Designing a minibinder for H/ACA ribonucleoprotein complex subunit 2

The target is H/ACA ribonucleoprotein complex subunit 2 from Delphacidae, the planthoppers.

Target sequence: MEDVTIKQEPMDAEEMNGANVSIRDLSYDAKLKFVNAIAKPMADKKMSKKLLKLLKKAKSHSSKDSVRHSLKDVQRRLLRKEKGIVVLAGNVSPIDLYTHFPILCEENNVPYCFVPTRDDLGQAMGFSHMGPVCVLIKPEADYQELYDECWEKLKLLPTPV

Starting binder, a helical protein of 90 residues: GSERLRRLFRRYVRYYAERLRQLVEAAKGSSNPEEGEEEAFDFLKHIAKFKEGVIPVLSPETLKLFLKEFKDEFEDAFEILKKYAKKFRR

Predicted structure:
């Protein structure tokens, strides 16, 4: 149901302040307005969709270990050289709790990037509202092809300037 | 590789250093300098959290590079903040 309270907005404007609009319903471009400037590299719209599809598939897999989202647990696993893809949310404030994660990932050769919001991660995991700030996605046979595609694309991302 | 890590070190350290410098400069121009000083000191908690997060994830050799980049970017900002704090605390 679209909020009709803002007639001054241009046509096609996303309703960011409407009472009926949650951040998870916003367009990709509208979500970028909530993203911390330091949250880079940021997955573009196409890559974000692909990563979130991967996360959804991994979360629906019966194994408990296919998706991890505790900051402490993810860091411990990466320091133990466990394989995976890391996806971070870009709209967290303060971001300082995990700004070291890109460094952690680079030191351990783990592909990573940000997606715009924690709501994106939460929605992919089937949460009704609040999502995690960080996930580690482990490879499994059921989604190996999509995982490998994401892995290769993330590996090629340049270091942000 | 090593060059990617150095770029990340510079990017994050410069982000925090510039924010601290901005807070200190804002405090100097404020009609309420004690509030500005408190904000700058509170921001040191964010800087400490970042540094504490980085230290355990780097090898000893790479950590030396990080700590040097950290020192190089922050030395002036920390000295300015310390001098400012002494002026208002006697």
């Amino acid at each position: 149901m679209e909020d009709v309270t803002i007639k001054q907005e241009p046509m096609d404007a996303e309703e960011m302040n409407g009472a009926n609009v949650s951040i998870r319903d916003l367009s990709y471009d509208a979500k970028l307005k909530f993203v911390n400037a330091i949250a880079k590299p940021m997955a573009d719209k196409k890559m974000s969709k692909k990563l979130l599809k991967l996360l959804k598939k991994a979360k629906s897999h019966s194994s408990k270990d296919s998706v991890r989202h505790s900051l402490k647990d993810v860091q411990r696993r990466l320091l133990r050289k466990e394989k995976g893809i890391v996806v971070l949310a870009g709209n967290v404030s303060p971001i300082d709790l995990y700004t070291h994660f890109p460094i952690l990932c680079e030191e351990n050769n783990v592909p990573y990037c940000f997606v715009p919001t924690r709501d994106d991660l939460g929605q992919a995991m089937g949460f009704s509202h609040m999502g995690p700030v960080c996930v580690l996605i482990k490879p499994e046979a059921d989604y190996q092809e999509l995982y490998d595609e994401c892995w290769e694309k993330l590996k090629l991302l340049p270091t942000p300037v | 590789g090593s060059e990617r890590l150095r770029r990340l070190f510079r990017r994050y350290v410069r982000y925090y250093a510039e924010r601290l410098r901005q807070l200190v400069e804002a405090a100097k121009g404020s009609s309420n300098p004690e509030e500005g000083e408190e904000e700058a000191f509170d921001f040191l908690k964010h800087i400490a959290k970042f540094k504490e997060g980085v230290i355990p994830v780097l090898s000893p050799e790479t950590l030396k590079l990080f700590l040097k980049e950290f020192k190089d970017e922050f030395e002036d900002a920390f000295e300015i903040l310390k001098k400012y704090a002494k002026k208002f605390r006697r």

The target site combines a helical surface, running from Ile95 to Glu107, with loops around Ile38 and the C-terminal Val161. The binder approaches it mainly through helices 1 and 2. All structures and effects on binding are computed, not measured. Each trial is made on, and compared with, the working design, the best so far.

Trial 1 makes R4Y and L8I in helix 1, and predicted affinity falls sharply. Originally, binder Arg4 forms a salt bridge with target Glu106, while binder Leu8 rests against target Ile103, Glu106 and Thr159. Tyrosine removes the charge and isoleucine branches closer to the backbone, but the variant cannot be placed reliably, so the cause is unresolved. Neither edit is kept.

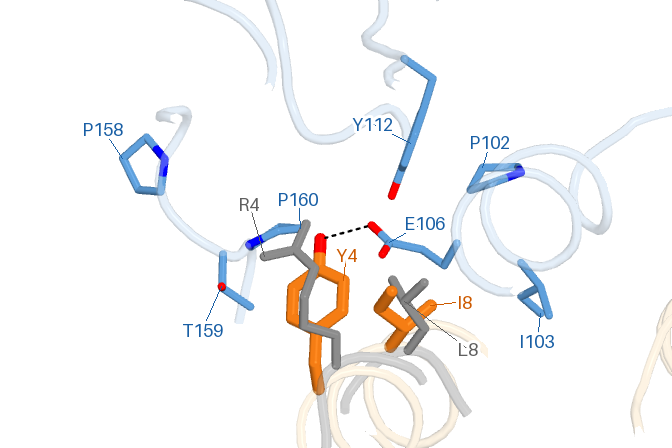
R4Y and L8I near target Ile103, Glu106 and Thr159, with old side chains gray, new ones orange and target residues blue. These views use one predicted model apiece and draw its polar contacts as dashes; only those that persist from model to model count as bonds in the text.

In trial 2, G53N in helix 2 and T62S in helix 3 strengthen predicted binding. The original residues only graze the target. Binder Asn53 now hydrogen-bonds to the backbone of target Asp96 and lies against His100, while binder Ser62 hydrogen-bonds to target Glu107. Either new bond could contribute, and both edits enter the working design.

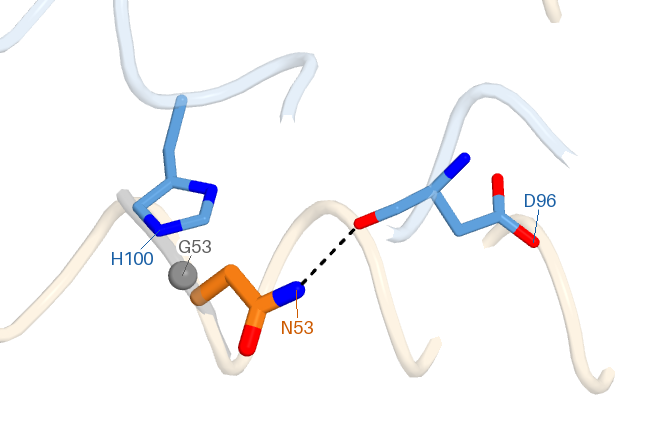
G53N beside target Asp96 and His100.

In trial 3, Y12N in helix 1 and H46R in helix 2 seem inconsequential for predicted binding. Binder Tyr12 covers target Ile38, Thr99, Pro102 and Ile103, a patch the small asparagine scarcely reaches. Binder Arg46 replaces a hydrogen bond to target Asp96 with a salt bridge. A loss and a gain may cancel, and the pair is set aside.

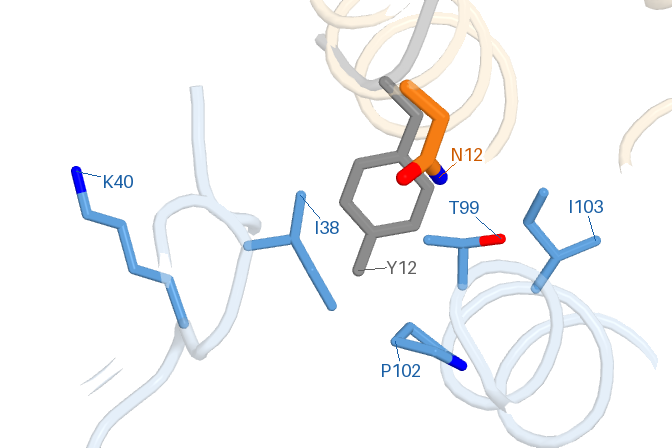
Y12N among target Ile38, Thr99, Pro102 and Ile103.

With R11F and H46R in trial 4, the binder is predicted to bind better. In helix 1, binder Phe11 preserves the packing against target Ile38, Pro160 and Val161 while removing a positive charge close to target Lys40. Binder Arg46 again pairs with target Asp96. Relieved repulsion and the salt bridge are both plausible contributors, and both edits are carried forward.

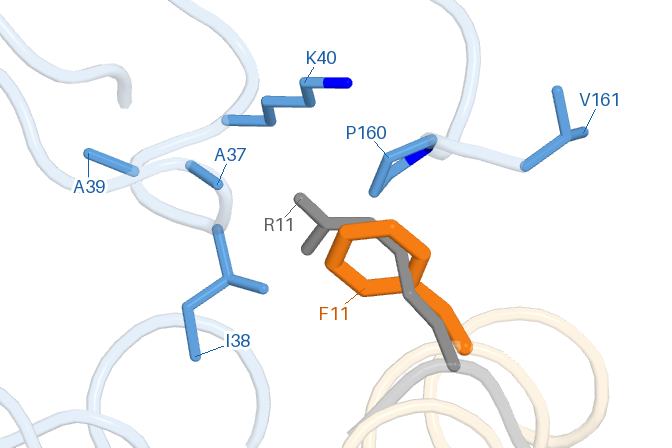
R11F near target Ile38, Lys40, Pro160 and Val161.

Trial 5 introduces F50L and N53L in helix 2, lowering predicted affinity. Binder Leu50 still meets target Thr99 but loses the ring's contact with target Ile103. Binder Leu53 stays against target His100, yet its side chain cannot hydrogen-bond to the Asp96 backbone. Either loss could matter, and the working design stands.

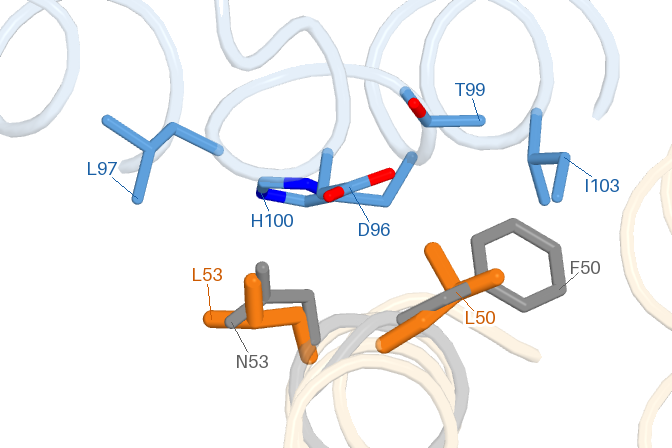
N53L and F50L near target Asp96, Thr99, His100 and Ile103.

In trial 6, F11I and V54P greatly weaken predicted binding. Beforehand, binder Phe11 lies against the target's loops, and binder Val54 against target His100 and Ile103. No dependable arrangement emerges for the variant. Proline may disrupt helix 2, although its effect cannot be separated from losing the ring. Both edits are dropped.

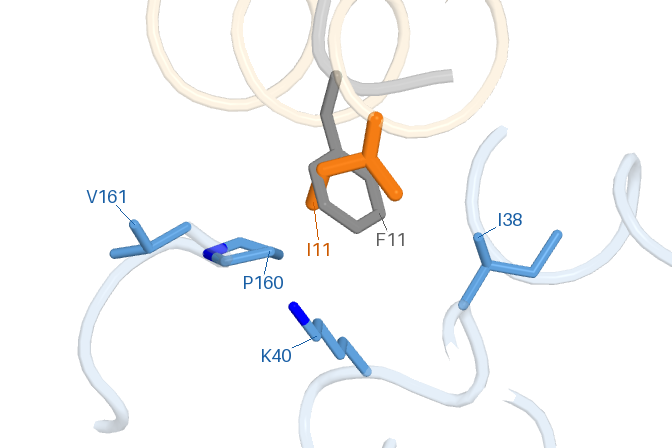
F11I near target Ile38, Lys40, Pro160 and Val161.

In trial 7, L8Q and V54H appear strongly unfavorable to predicted binding. Binder Gln8 gains hydrogen bonds to target Tyr112 and the Lys40 backbone but loses leucine's contact with Glu106. Binder His54 keeps valine's partners, while binder Tyr16 loses its bond to target Thr99. Polar groups may be poorly suited to these positions against target Ile103, and the pair is rejected.

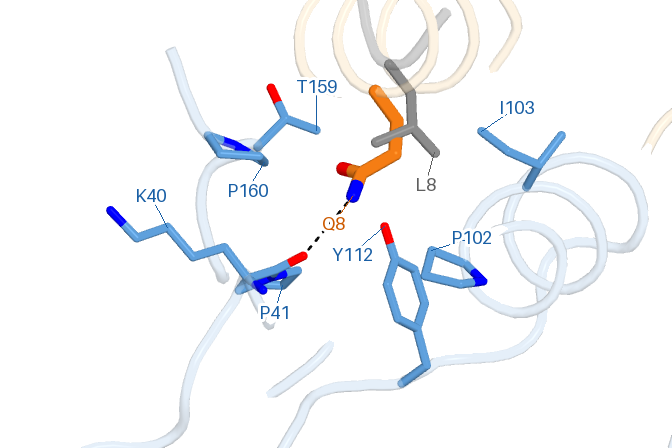
L8Q among target Lys40, Pro102, Ile103, Tyr112 and Pro160.

As for Y12R and R46M in trial 8, the modelled binder ends up binding worse. Binder Arg12 retains tyrosine's packing and adds hydrogen bonds to the target backbone at Ile38, Lys40 and Thr99. Binder Met46 touches target Asp96 without a salt bridge. That loss, or placing a charge in a largely nonpolar patch, may outweigh the added bonds. Neither edit stays.

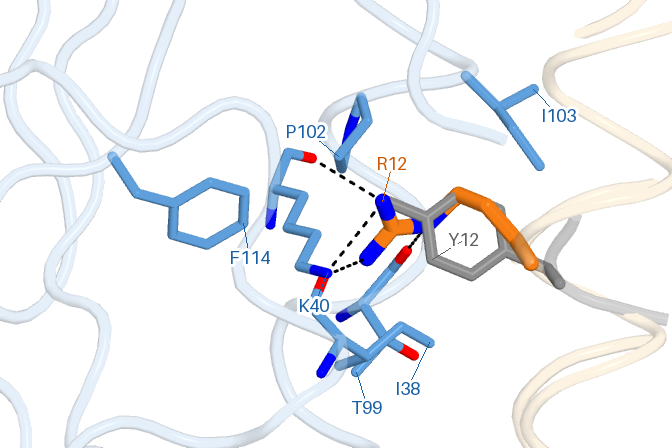
Y12R near target Ile38, Lys40, Thr99 and Pro102.

Trial 9 makes R4S and L5R in helix 1, leaving predicted affinity about as it is. Binder Ser4 gives up the salt bridge to target Glu106 and a bond to the Leu157 backbone. Binder Arg5, replacing a marginal leucine contact, pairs with target Glu107 and bonds to the Glu106 backbone. One arginine may compensate for the other, and the working design is unchanged.

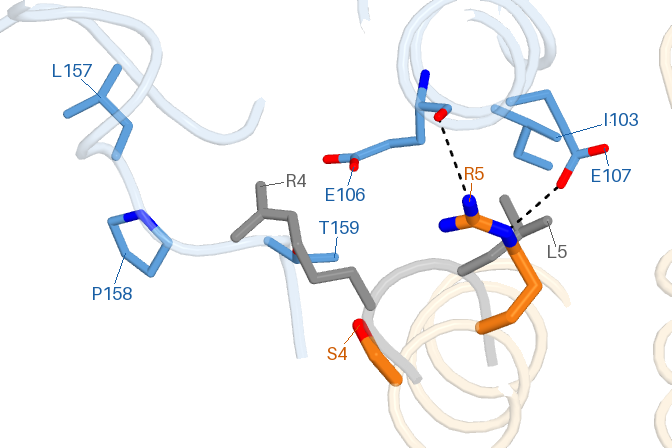
L5R and R4S near target Glu106, Glu107, Leu157 and Thr159.

In trial 10, R4F and R46Y weaken predicted binding. Binder Phe4 lies against target Glu106 and Thr159, and binder Tyr46 only brushes target Pro94 and Asp96. Both arginine salt bridges disappear, suggesting that rings are poor substitutes for charge opposite these acidic residues. The arginines are retained.

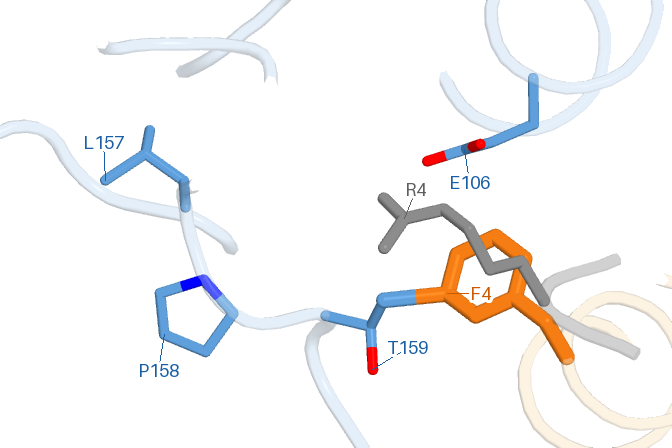
R4F near target Glu106, Leu157 and Thr159.

In trial 11, L5Q and F50Q seem highly unfavorable to predicted binding, and the variant has no reliable placement. Binder Leu5 has only slight target contact beforehand, whereas binder Phe50 covers target Thr99 and Ile103. Losing that nonpolar cover is a plausible but unisolated cause. The edits are discarded.

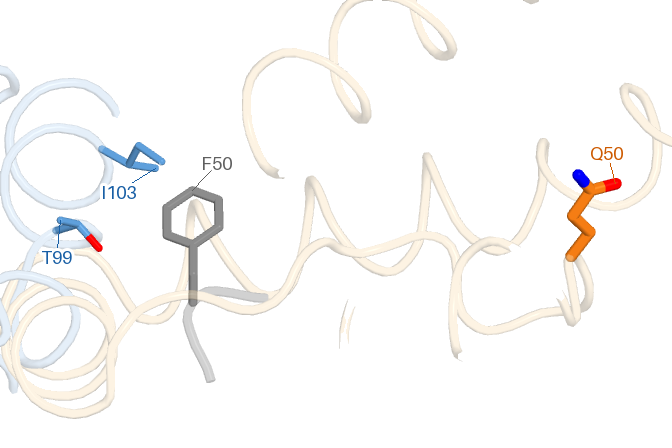
F50Q near target Thr99 and Ile103, with the variant laid onto the earlier design's pose.

With F11L and Y12L in trial 12, the binder is expected to bind about as well as before. Binder Leu11 holds target Pro160 and Val161 but loses Ile38, and binder Leu12 holds target Ile38 and Ile103 but loses Pro102. Binder Tyr15 gains contact with target Ala37 and Ile95, perhaps offsetting the smaller side chains. The pair is not adopted.

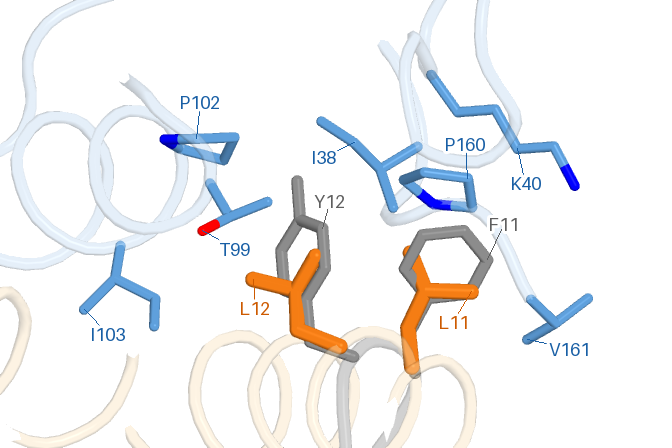
Y12L and F11L among target Ile38, Ile103, Pro160 and Val161.

Trial 13 combines Y12L with F74M in helix 3, and predicted affinity improves. Binder Leu12 again meets target Ile38 and Ile103, and binder Tyr15 again reaches target Ala37 and Ile95, this time with Phe11 in place. Binder position 74 makes no consistent target contact with either residue. Retaining Phe11 may explain the difference from trial 12, but so could an indirect effect of Met74. Both edits are kept.

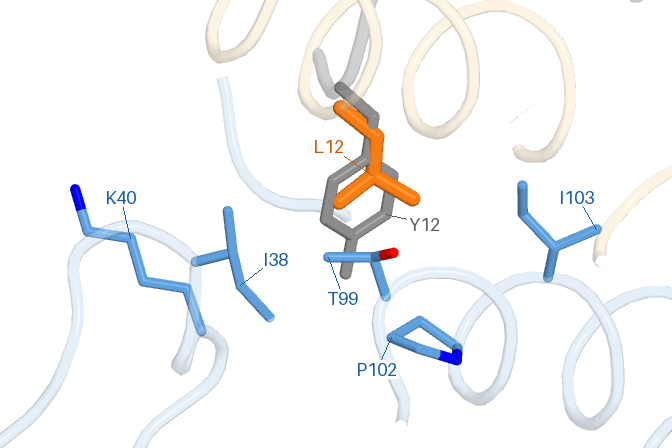
Y12L near target Ile38, Pro102 and Ile103.

In trial 14, P33K and K49R in helix 2 leave predicted binding essentially unchanged. Binder position 33 has no lasting target contact before or after, and binder Arg49 gains only a glancing touch on target Asp96. Both seem peripheral, and neither edit is retained.

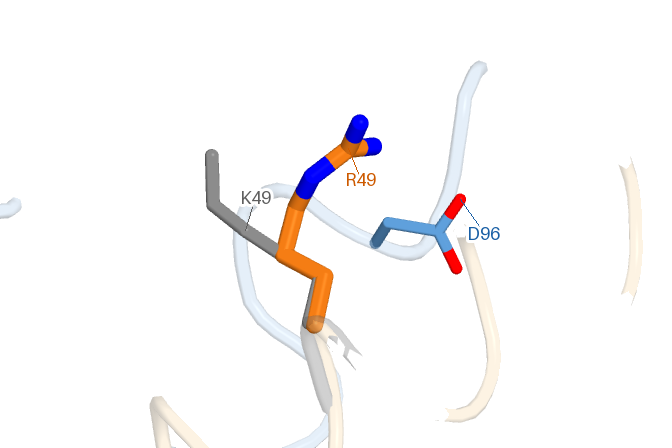
K49R beside target Asp96, with the old binder laid onto the new pose.

In trial 15, L8Y and V57T appear unfavorable to predicted binding. Binder Tyr8 reaches target Pro41, Tyr112 and the Lys40 backbone but leaves Ile103 and Glu106. In helix 2, binder Thr57 keeps valine's contact with target Leu104, though with a more polar side chain. Binder Phe50 and Leu58 also lose target Ile103, suggesting that the larger ring disturbs the packing there. Both edits are dropped.

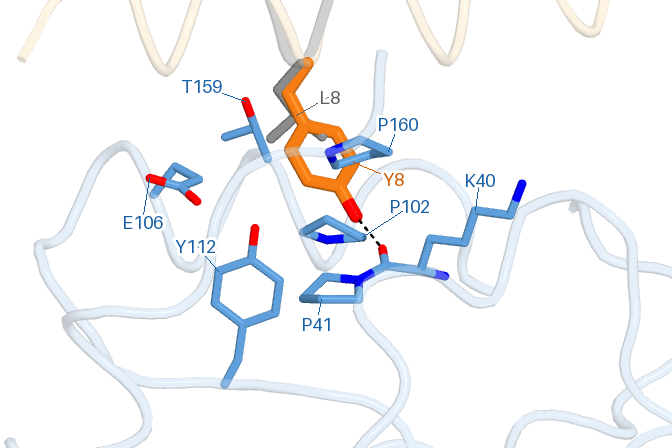
L8Y among target Lys40, Pro41, Pro102, Tyr112 and Pro160.

The best design comes from trial 13 and carries R11F, Y12L, H46R, G53N, T62S and F74M. It is predicted to bind far better than the starting binder, with a confidently modelled interface.

Final sequence: GSERLRRLFRFLVRYYAERLRQLVEAAKGSSNPEEGEEEAFDFLKRIAKFKENVIPVLSPESLKLFLKEFKDEMEDAFEILKKYAKKFRR

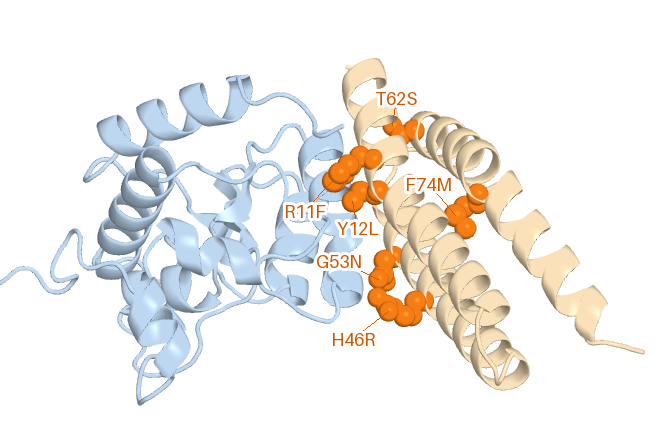
The final complex, with the target pale blue, the binder pale orange and side chains that differ from the start as orange spheres.

The predictions favor a nonpolar center around target Ile103, covered by binder Leu8, Phe9, Leu12, Phe50, Val54 and Leu58. Beside it, they favor an uncharged, hydrophobic side chain at binder position 11, with Phe11 and Tyr15 lying against the target's Ile38 loop. Around this center, they favor positive charge opposite the target's acids, with binder Arg4 at Glu106 and Arg46 at Asp96. Hydrogen bonds complete the interface: binder Tyr16 and Asn53 engage target Asp96, and binder Ser59 and Ser62 engage target Glu107.

Because every trial pairs two edits, individual preferences remain inferences. The predictions argue against replacing binder Leu8 or Phe50, putting proline or histidine at binder position 54, and removing a salt bridge without compensation. Extra hydrogen bonds are not enough by themselves, since the variants that add them from binder positions 8 and 12 are predicted to bind worse.